# Mutations in a minibinder against a cytochrome c domain-containing protein

Target, an alphaproteobacterial cytochrome c domain-containing protein (possibly a single domain of it): MINYKLLIILSFILFFKQLTADQNLDKGKVIAENICSVCHGVNGQANTGGNSVLVPNLTAQNEFYLIEKLKDYKSKKLEHHQMSLIADMLSVDDIKNVSKWYSSIKIEIEDIEK

Starting binder, 64 residues: SLEELMRFLRNNLSDEERETLKLRMARMMIKAMIAFDEAGDEGNRERRREFMEYMVRMQKKFFV

Co-folded model of the target and the binder:
Amino acid sequence: MINYKLLIILSFILFFKQLTADQNLDKGKVIAENICSVCHGVNGQANTGGNSVLVPNLTAQNEFYLIEKLKDYKSKKLEHHQMSLIADMLSVDDIKNVSKWYSSIKIEIEDIEK
Amino acid sequence: SLEELMRFLRNNLSDEERETLKLRMARMMIKAMIAFDEAGDEGNRERRREFMEYMVRMQKKFFV
């Protein structure tokens, strides 16, 4: 007798893991799209808003570095007229989710033929 | 008043609807912040900062 119940359970576990991973990135992506992207872009490329020199890129930045800096703005250990207000609007969970989103973006080095 | 409206919305929206409203309000506040900074109107700078701080407090009180 084939154990199709085990196969169904395994398929559900794999589907649930995929759905859970997508949902976590989706929460961070939604925050990035609605809040951060005005200046930093949804992908962390600060070419929106016209002055990319003053707005740092966030793409593939270390996750805990992003969390720490956002917490520093929220606590006013770092002060910036814009980022301090933005960090105040984020919950601790928002900070974790959006930091995971930007840190999880992969950078690939294009091999420039010599 | 804005406080009464936000309390009504908090109490009458689902969790998903409140999260959506939180994000849309935050986005509009950020766009206003940028517009205020770009306007360069020195005579109203303090009033605009006070308004932004008030709006942040309201957003935190009802959505965060």

The site was mostly helical, with hydrophobic target residues (Ile35, Val38, Leu85, Ile86, Met89) accompanied by polar and acidic ones (Asn34, Gln82, Asp88, Asp94). The binder's second helix placed Ala26, Met29, Ile30 and Met33 on the hydrophobic surface and made polar contacts through Lys22, Arg27 and Asp37. Its third helix lay against target Leu85, Asp88 and Met89.

All structures and outcomes came from computation, and none was measured experimentally. Each variant was built on the running best, initially the starting design, and compared with it.

## Asp15Glu and Arg18Lys

Asp15Glu with Arg18Lys left predicted binding essentially unchanged, and the starting design was retained. Both mutations conserved charge at second-helix positions that had no stable contact before or after. Elsewhere, binder Met52 reached target Leu85, while binder Gln59 and Val64 lost their contacts.

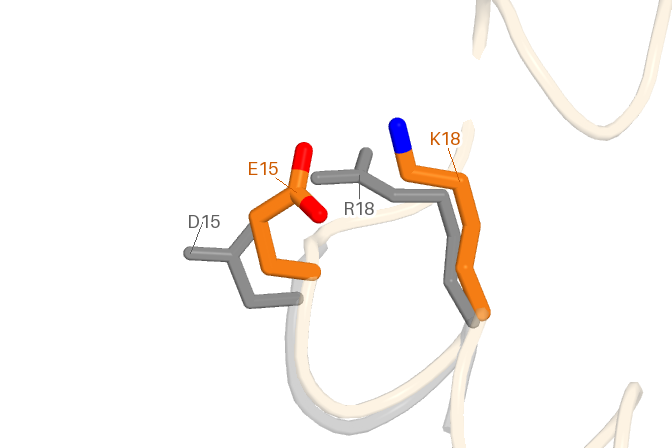
Asp15Glu and Arg18Lys, with old side chains gray and new ones orange; target residues, blue in close-ups, are too distant to appear here. Each close-up shows one of several predicted models, with close polar atoms joined by dashes; a bond that most other predictions lack is treated as absent in the text.

## Ile30Met and Val56Tyr

Computed binding went down with Ile30Met and Val56Tyr. Binder Ile30 had sat among target Ile35, Val38, Ile86 and Met89, and binder Val56 against target Leu85, Asp88 and Met89. The longer or bulkier replacements may have crowded this surface, but the variant could not be placed reliably.

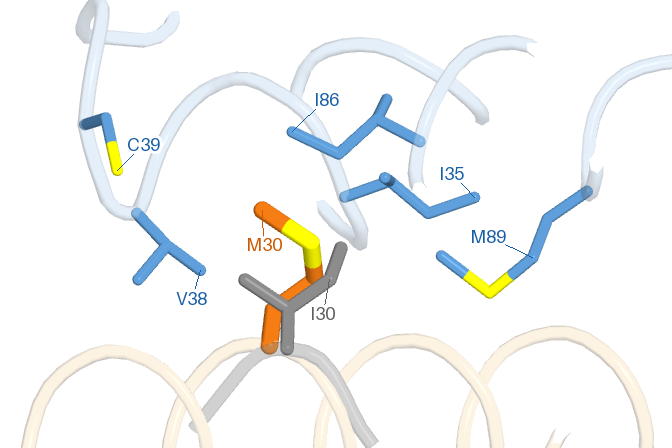
Ile30Met among target Ile35, Val38, Cys39, Ile86 and Met89.

## Lys22Val, Arg27Gln, Asp37Arg and Gln59Trp

Lys22Val, Arg27Gln, Asp37Arg and Gln59Trp had a strongly negative predicted effect, and no dependable complex emerged. The original residues had supplied, respectively, a salt bridge to target Asp94, hydrogen bonds to the target backbone at Glu33 and Asn34, a hydrogen bond to target Gln82, and contact with target Met89. Disturbing so many polar anchors together was a plausible cause.

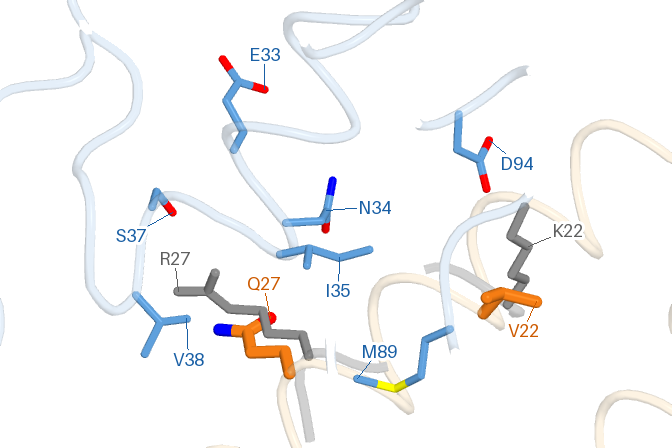
Arg27Gln and Lys22Val, superimposed on the earlier pose, near target Glu33, Asn34 and Asp94.

## Ile34Val and Gln59Val

Ile34Val and Gln59Val made little difference to predicted binding and were not kept. Binder residue 34 only grazed target Val38 and Cys39 in either form, with valine also brushing target Gln82. Binder residue 59 lost contact with target Met89, while binder Lys31 gained one with target Val38, perhaps in compensation.

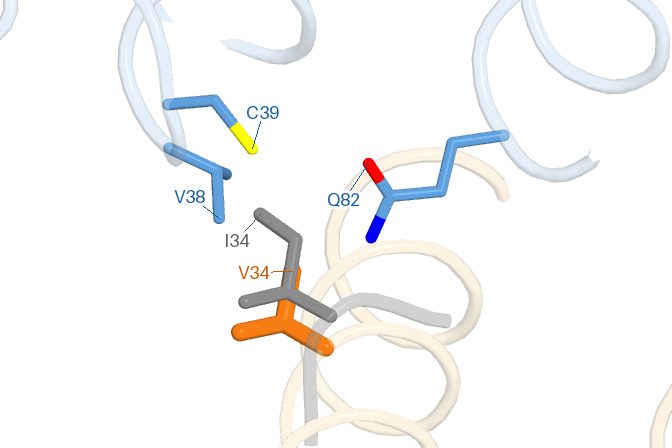
Ile34Val near target Val38, Cys39 and Gln82, with the old binder superimposed on the new pose.

## Glu19Asp, Lys22Leu, Gln59Met and Lys60Leu

Predicted binding was greatly reduced by Glu19Asp, Lys22Leu, Gln59Met and Lys60Leu, and the binder's placement became uncertain. The two lysines had faced target Asp94 and Asp88, and binder Gln59 had touched target Met89. Removing both positive charges while leaving binder position 19 acidic probably suited these target aspartates poorly.

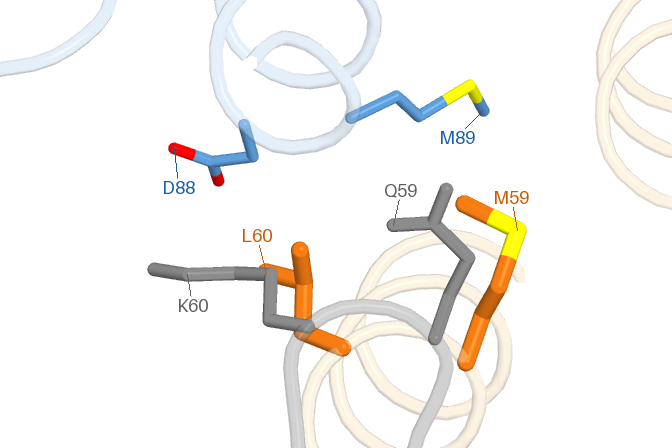
Lys60Leu and Gln59Met beside target Asp88 and Met89.

## Glu4Arg and Ile30Thr

Glu4Arg with Ile30Thr greatly improved predicted binding, and this variant became the running best. Position 4, in the binder's first helix, made no lasting contact in either form. Binder Thr30 kept isoleucine's contacts with target Val38 and Ile86 but gave up those with target Ile35 and Met89. A smaller, still branched side chain may have let the helix settle better, although the contacts did not explain the size of the gain and neither mutation was tested alone.

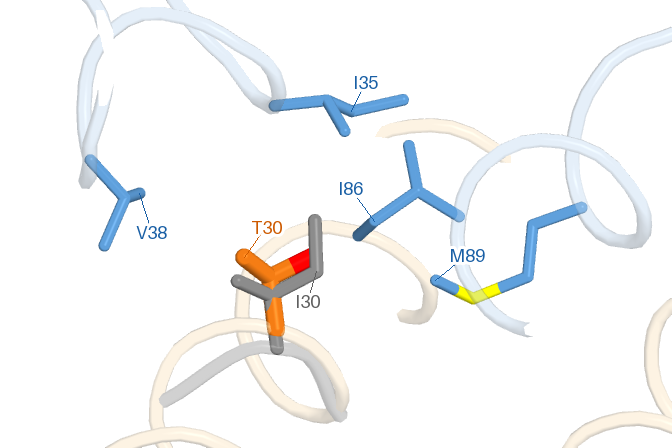
Ile30Thr with target Ile35, Val38, Ile86 and Met89.

## Arg27Tyr, Met33Arg, Asp37His and Val64Tyr

With Arg27Tyr, Met33Arg, Asp37His and Val64Tyr, computed binding fell sharply and no trustworthy arrangement was found. Binder Met33 had rested on target Gln82, Leu85 and Ile86, a largely hydrophobic spot likely to disfavor a charge. The hydrogen bonds of binder Arg27 and Asp37 were also put at risk, as was the contact of binder Val64 with target Met89 and Ser91.

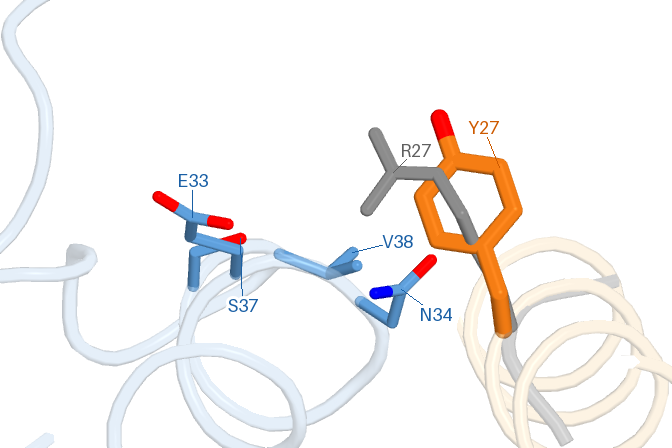
Arg27Tyr, superimposed on the earlier pose, near target Glu33, Asn34, Ser37 and Val38.

## Lys22His and Arg49Thr

The predicted effect of Lys22His and Arg49Thr was strongly negative. At binder position 22, the salt bridge to target Asp94 became a hydrogen bond. In the binder's third helix, Arg49 had bonded to the backbone of target His81 and leaned on target Leu85, whereas the shorter threonine did neither. Binder Val56 and Val64 also lost target Leu85 and Met89, respectively, suggesting a looser fit along both helices.

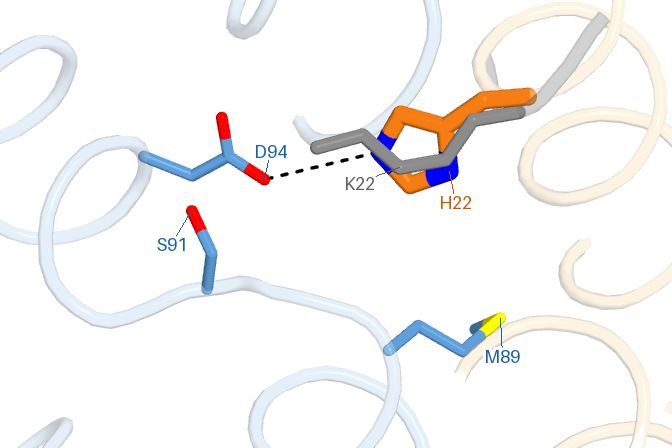
Lys22His with target Met89, Ser91 and Asp94.

## Leu23Val, Ala26Ile, Arg27Ser and Val64Tyr

Leu23Val, Ala26Ile, Arg27Ser and Val64Tyr together reduced predicted binding. Binder Val23 met target Val30, Asn34 and Ile35, where leucine had made only glancing contacts, and binder Ile26 kept alanine's partners. However, binder Ser27 held the target backbone at Asn34 but not Glu33, and the terminal Tyr64 lost target Met89 and Ser91. These losses may have outweighed the added packing.

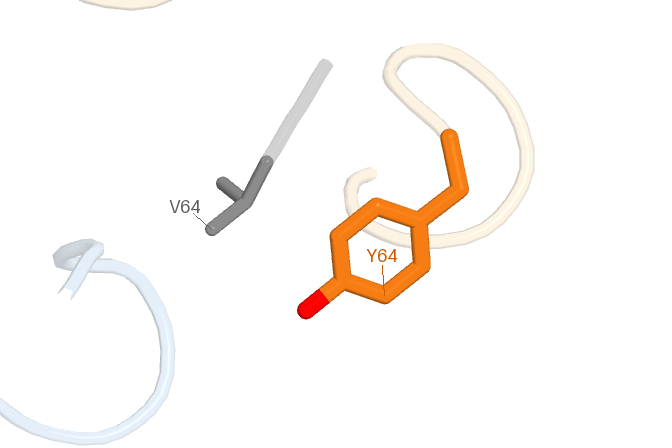
Val64Tyr, with the old binder superimposed on the new pose and no target residue near enough to show.

## Ala26Asp and Ile34Leu

Ala26Asp and Ile34Leu sent computed binding steeply down and left the complex poorly defined. Binder Ala26 had faced target Ile35 and Met89, where burying a carboxylate would probably be costly. Altered branching at binder position 34, which had lain against target Val38 and Cys39, could also have contributed.

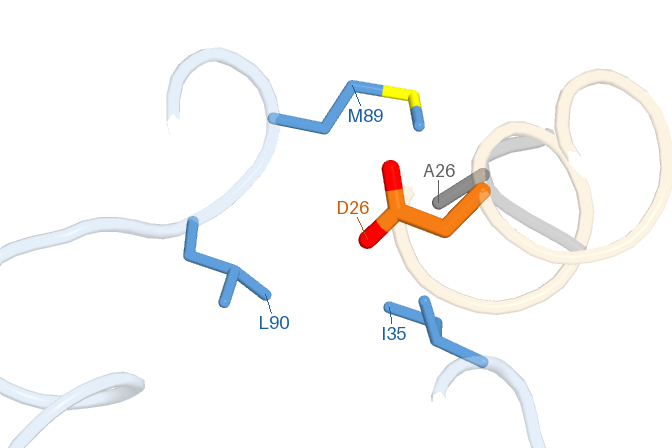
Ala26Asp, superimposed on the earlier pose, near target Ile35, Met89 and Leu90.

## Glu19Gln and Gln59Val

Computed binding went up with Glu19Gln and Gln59Val, and both were carried into the running best. Binder Glu19 had placed a negative charge near target Asp94, whereas neutral glutamine formed a hydrogen bond with it. Binder Val59 maintained contact with target Met89, and binder Lys60 gained contact with target Asp88. Relief of repulsion was the likelier explanation, since Gln59Val had appeared earlier in a variant without net effect.

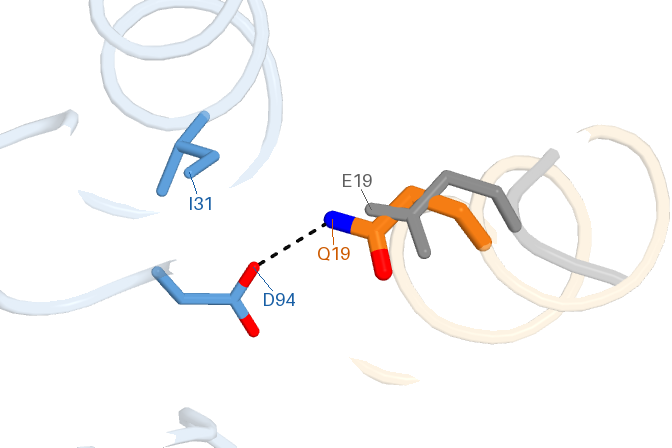
Glu19Gln beside target Ile31 and Asp94.

## Arg24Lys and Arg48His

Predicted binding stayed about level after Arg24Lys and Arg48His, so the running best stood. Binder position 24 lost only a marginal contact with target Asn34, and binder position 48 had no consistent partner in either form.

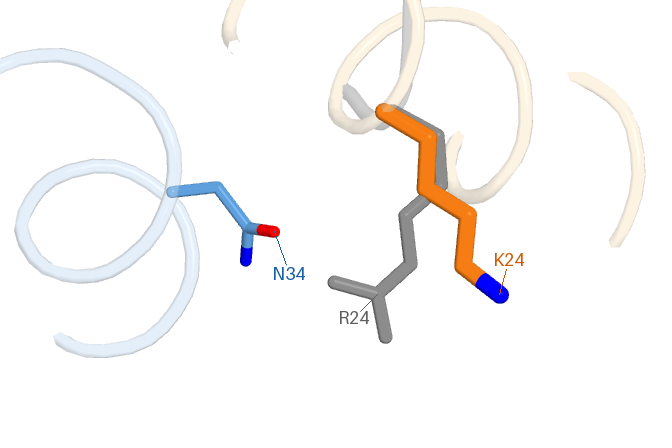
Arg24Lys near target Asn34.

## Leu23Phe and Glu53Lys

Leu23Phe with Glu53Lys had a negative predicted effect. Phenylalanine kept target Ile31 and Ile35, lost target Asn34, and reached target Val30 and Asp94. Binder residue 53 skimmed target Leu85 with either charge, and binder Arg49 lost its hydrogen bond to target His81. The bulky ring may have shifted the binder, but its effect was not separated from the charge reversal.

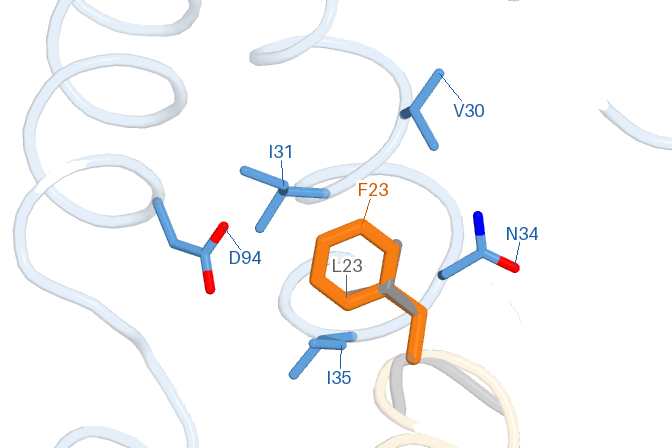
Leu23Phe among target Val30, Ile31, Asn34, Ile35 and Asp94, with the old binder superimposed on the new pose.

## Lys22Arg, Leu23Phe, Met29Ser and Thr30Arg

Combining Lys22Arg, Leu23Phe, Met29Ser and Thr30Arg greatly reduced predicted binding, and the binding geometry was unresolved. Arginine probably fitted badly where binder Thr30 had met target Val38 and Ile86, and serine could offer little of binder Met29's hydrophobic contact with target Met89. The other two mutations added bulk near target Asp94 and Ile35.

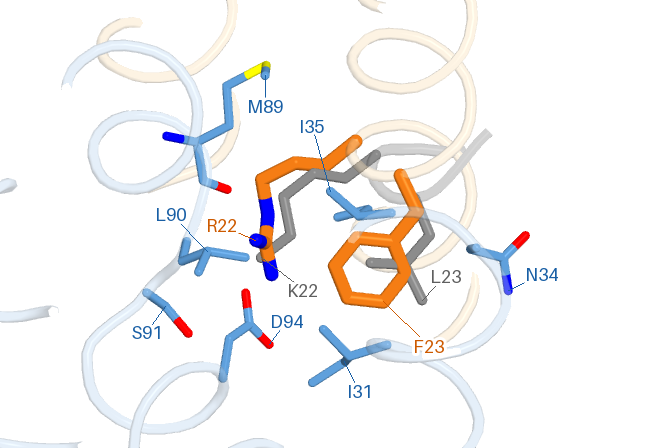
Leu23Phe and Lys22Arg, superimposed on the earlier pose, near target Ile31, Asn34, Ile35 and Asp94.

## Phe8Tyr, Leu23Ile, Arg48Gln and Met55Leu

Phe8Tyr, Leu23Ile, Arg48Gln and Met55Leu left computed binding much as it was and were not adopted. Of these positions only 23 steadily touched the target, keeping target Asn34 and Ile35 but losing Ile31. Binder Met33 lost target Gln82, and binder Arg49 lost its contacts with target His81, suggesting that these interactions were dispensable here.

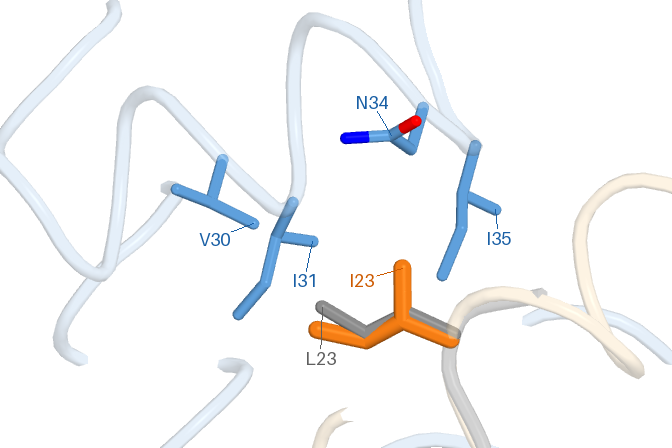
Leu23Ile with target Val30, Ile31, Asn34 and Ile35.

## Lys22Arg and Ala26Leu

Lys22Arg and Ala26Leu produced a large drop in predicted binding. Binder Arg22 still formed a salt bridge with target Asp94, and binder Leu26 still touched target Ile35 and Met89. Nearby, however, binder Gln19 lost its hydrogen bond and binder Leu23 lost target Ile31 and Asn34. The larger side chains may have propped this end of the helix away from the target.

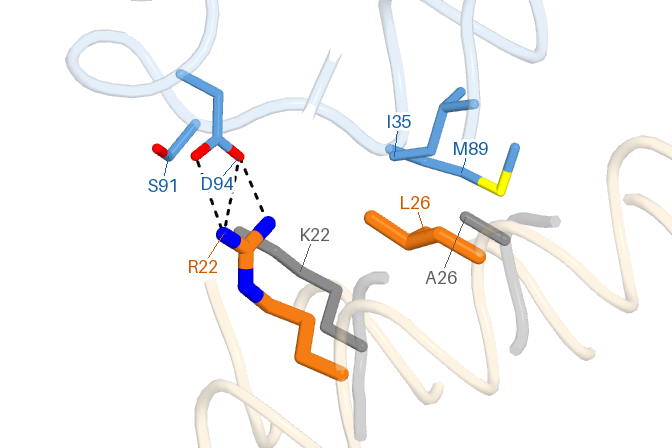
Lys22Arg and Ala26Leu with target Ile35, Met89, Ser91 and Asp94.

## Leu5Val, Leu23Ile, Met28Ala and Met52Leu

The predicted effect of Leu5Val, Leu23Ile, Met28Ala and Met52Leu was positive, giving a new running best. Binder positions 5 and 28 had no persistent target contact, and position 52 remained only lightly against target Leu85. Binder Ile23 again kept target Asn34 and Ile35 without Ile31, while binder Arg27 lost its bond to target Glu33. These contacts did not account for the gain.

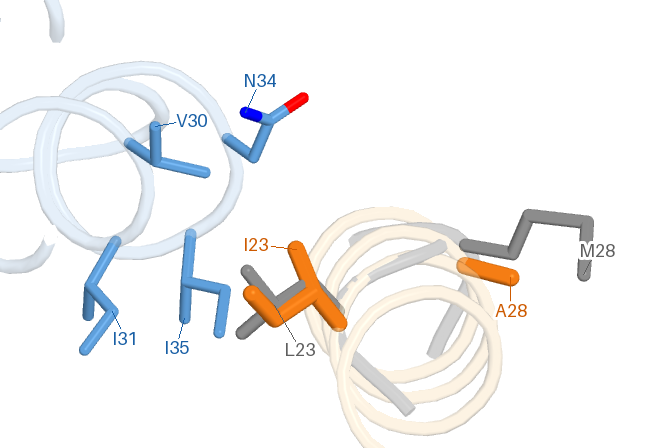
Leu23Ile and Met28Ala with target Val30, Ile31, Asn34 and Ile35.

## The final design

The last variant was the overall best, with predicted binding far above that of the start and a confidently modelled interface. It carried Glu4Arg, Leu5Val, Glu19Gln, Leu23Ile, Met28Ala, Ile30Thr, Met52Leu and Gln59Val.

Final sequence: SLERVMRFLRNNLSDEERQTLKIRMARAMTKAMIAFDEAGDEGNRERRREFLEYMVRMVKKFFV

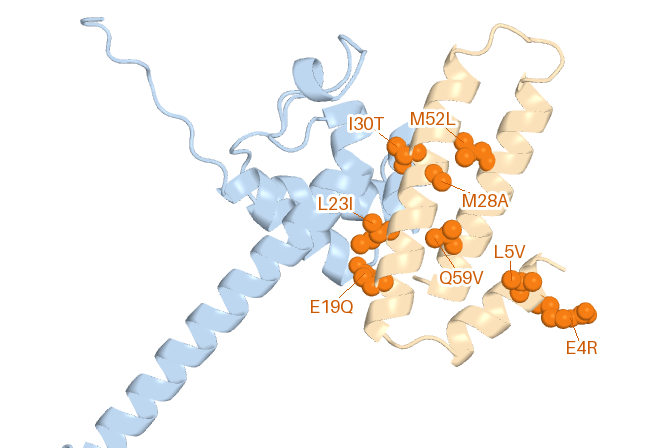
The final complex, with the target pale blue, the binder pale orange and side chains that differ from the start as orange spheres.

## What the predictions favored

Because mutations always came in groups, the preferences at single positions were inferred. Along the binder's second helix, the predictions favored compact residues on the hydrophobic surface: Ala26 against target Ile35 and Met89, and Thr30 against target Val38 and Ile86. These were flanked by nonpolar binder Met29, Met33 and Ile34, with leucine or isoleucine at 23. Binder valines at 56, 59 and 64 added cover over target Met89.

Around this core, the favored designs met target Asp94 with Lys22 and neutral Gln19, and target Asp88 with Lys60. Binder Arg27, Asp37 and Arg49 supplied hydrogen bonds to target Asn34, Gln82 and His81, respectively.

The predictions argued against replacing binder Lys22 or Arg27, enlarging or charging position 26, and placing long side chains at 30 or phenylalanine at 23, since every variant that did so had reduced computed binding. They also suggested avoiding an acidic binder residue beside target Asp94.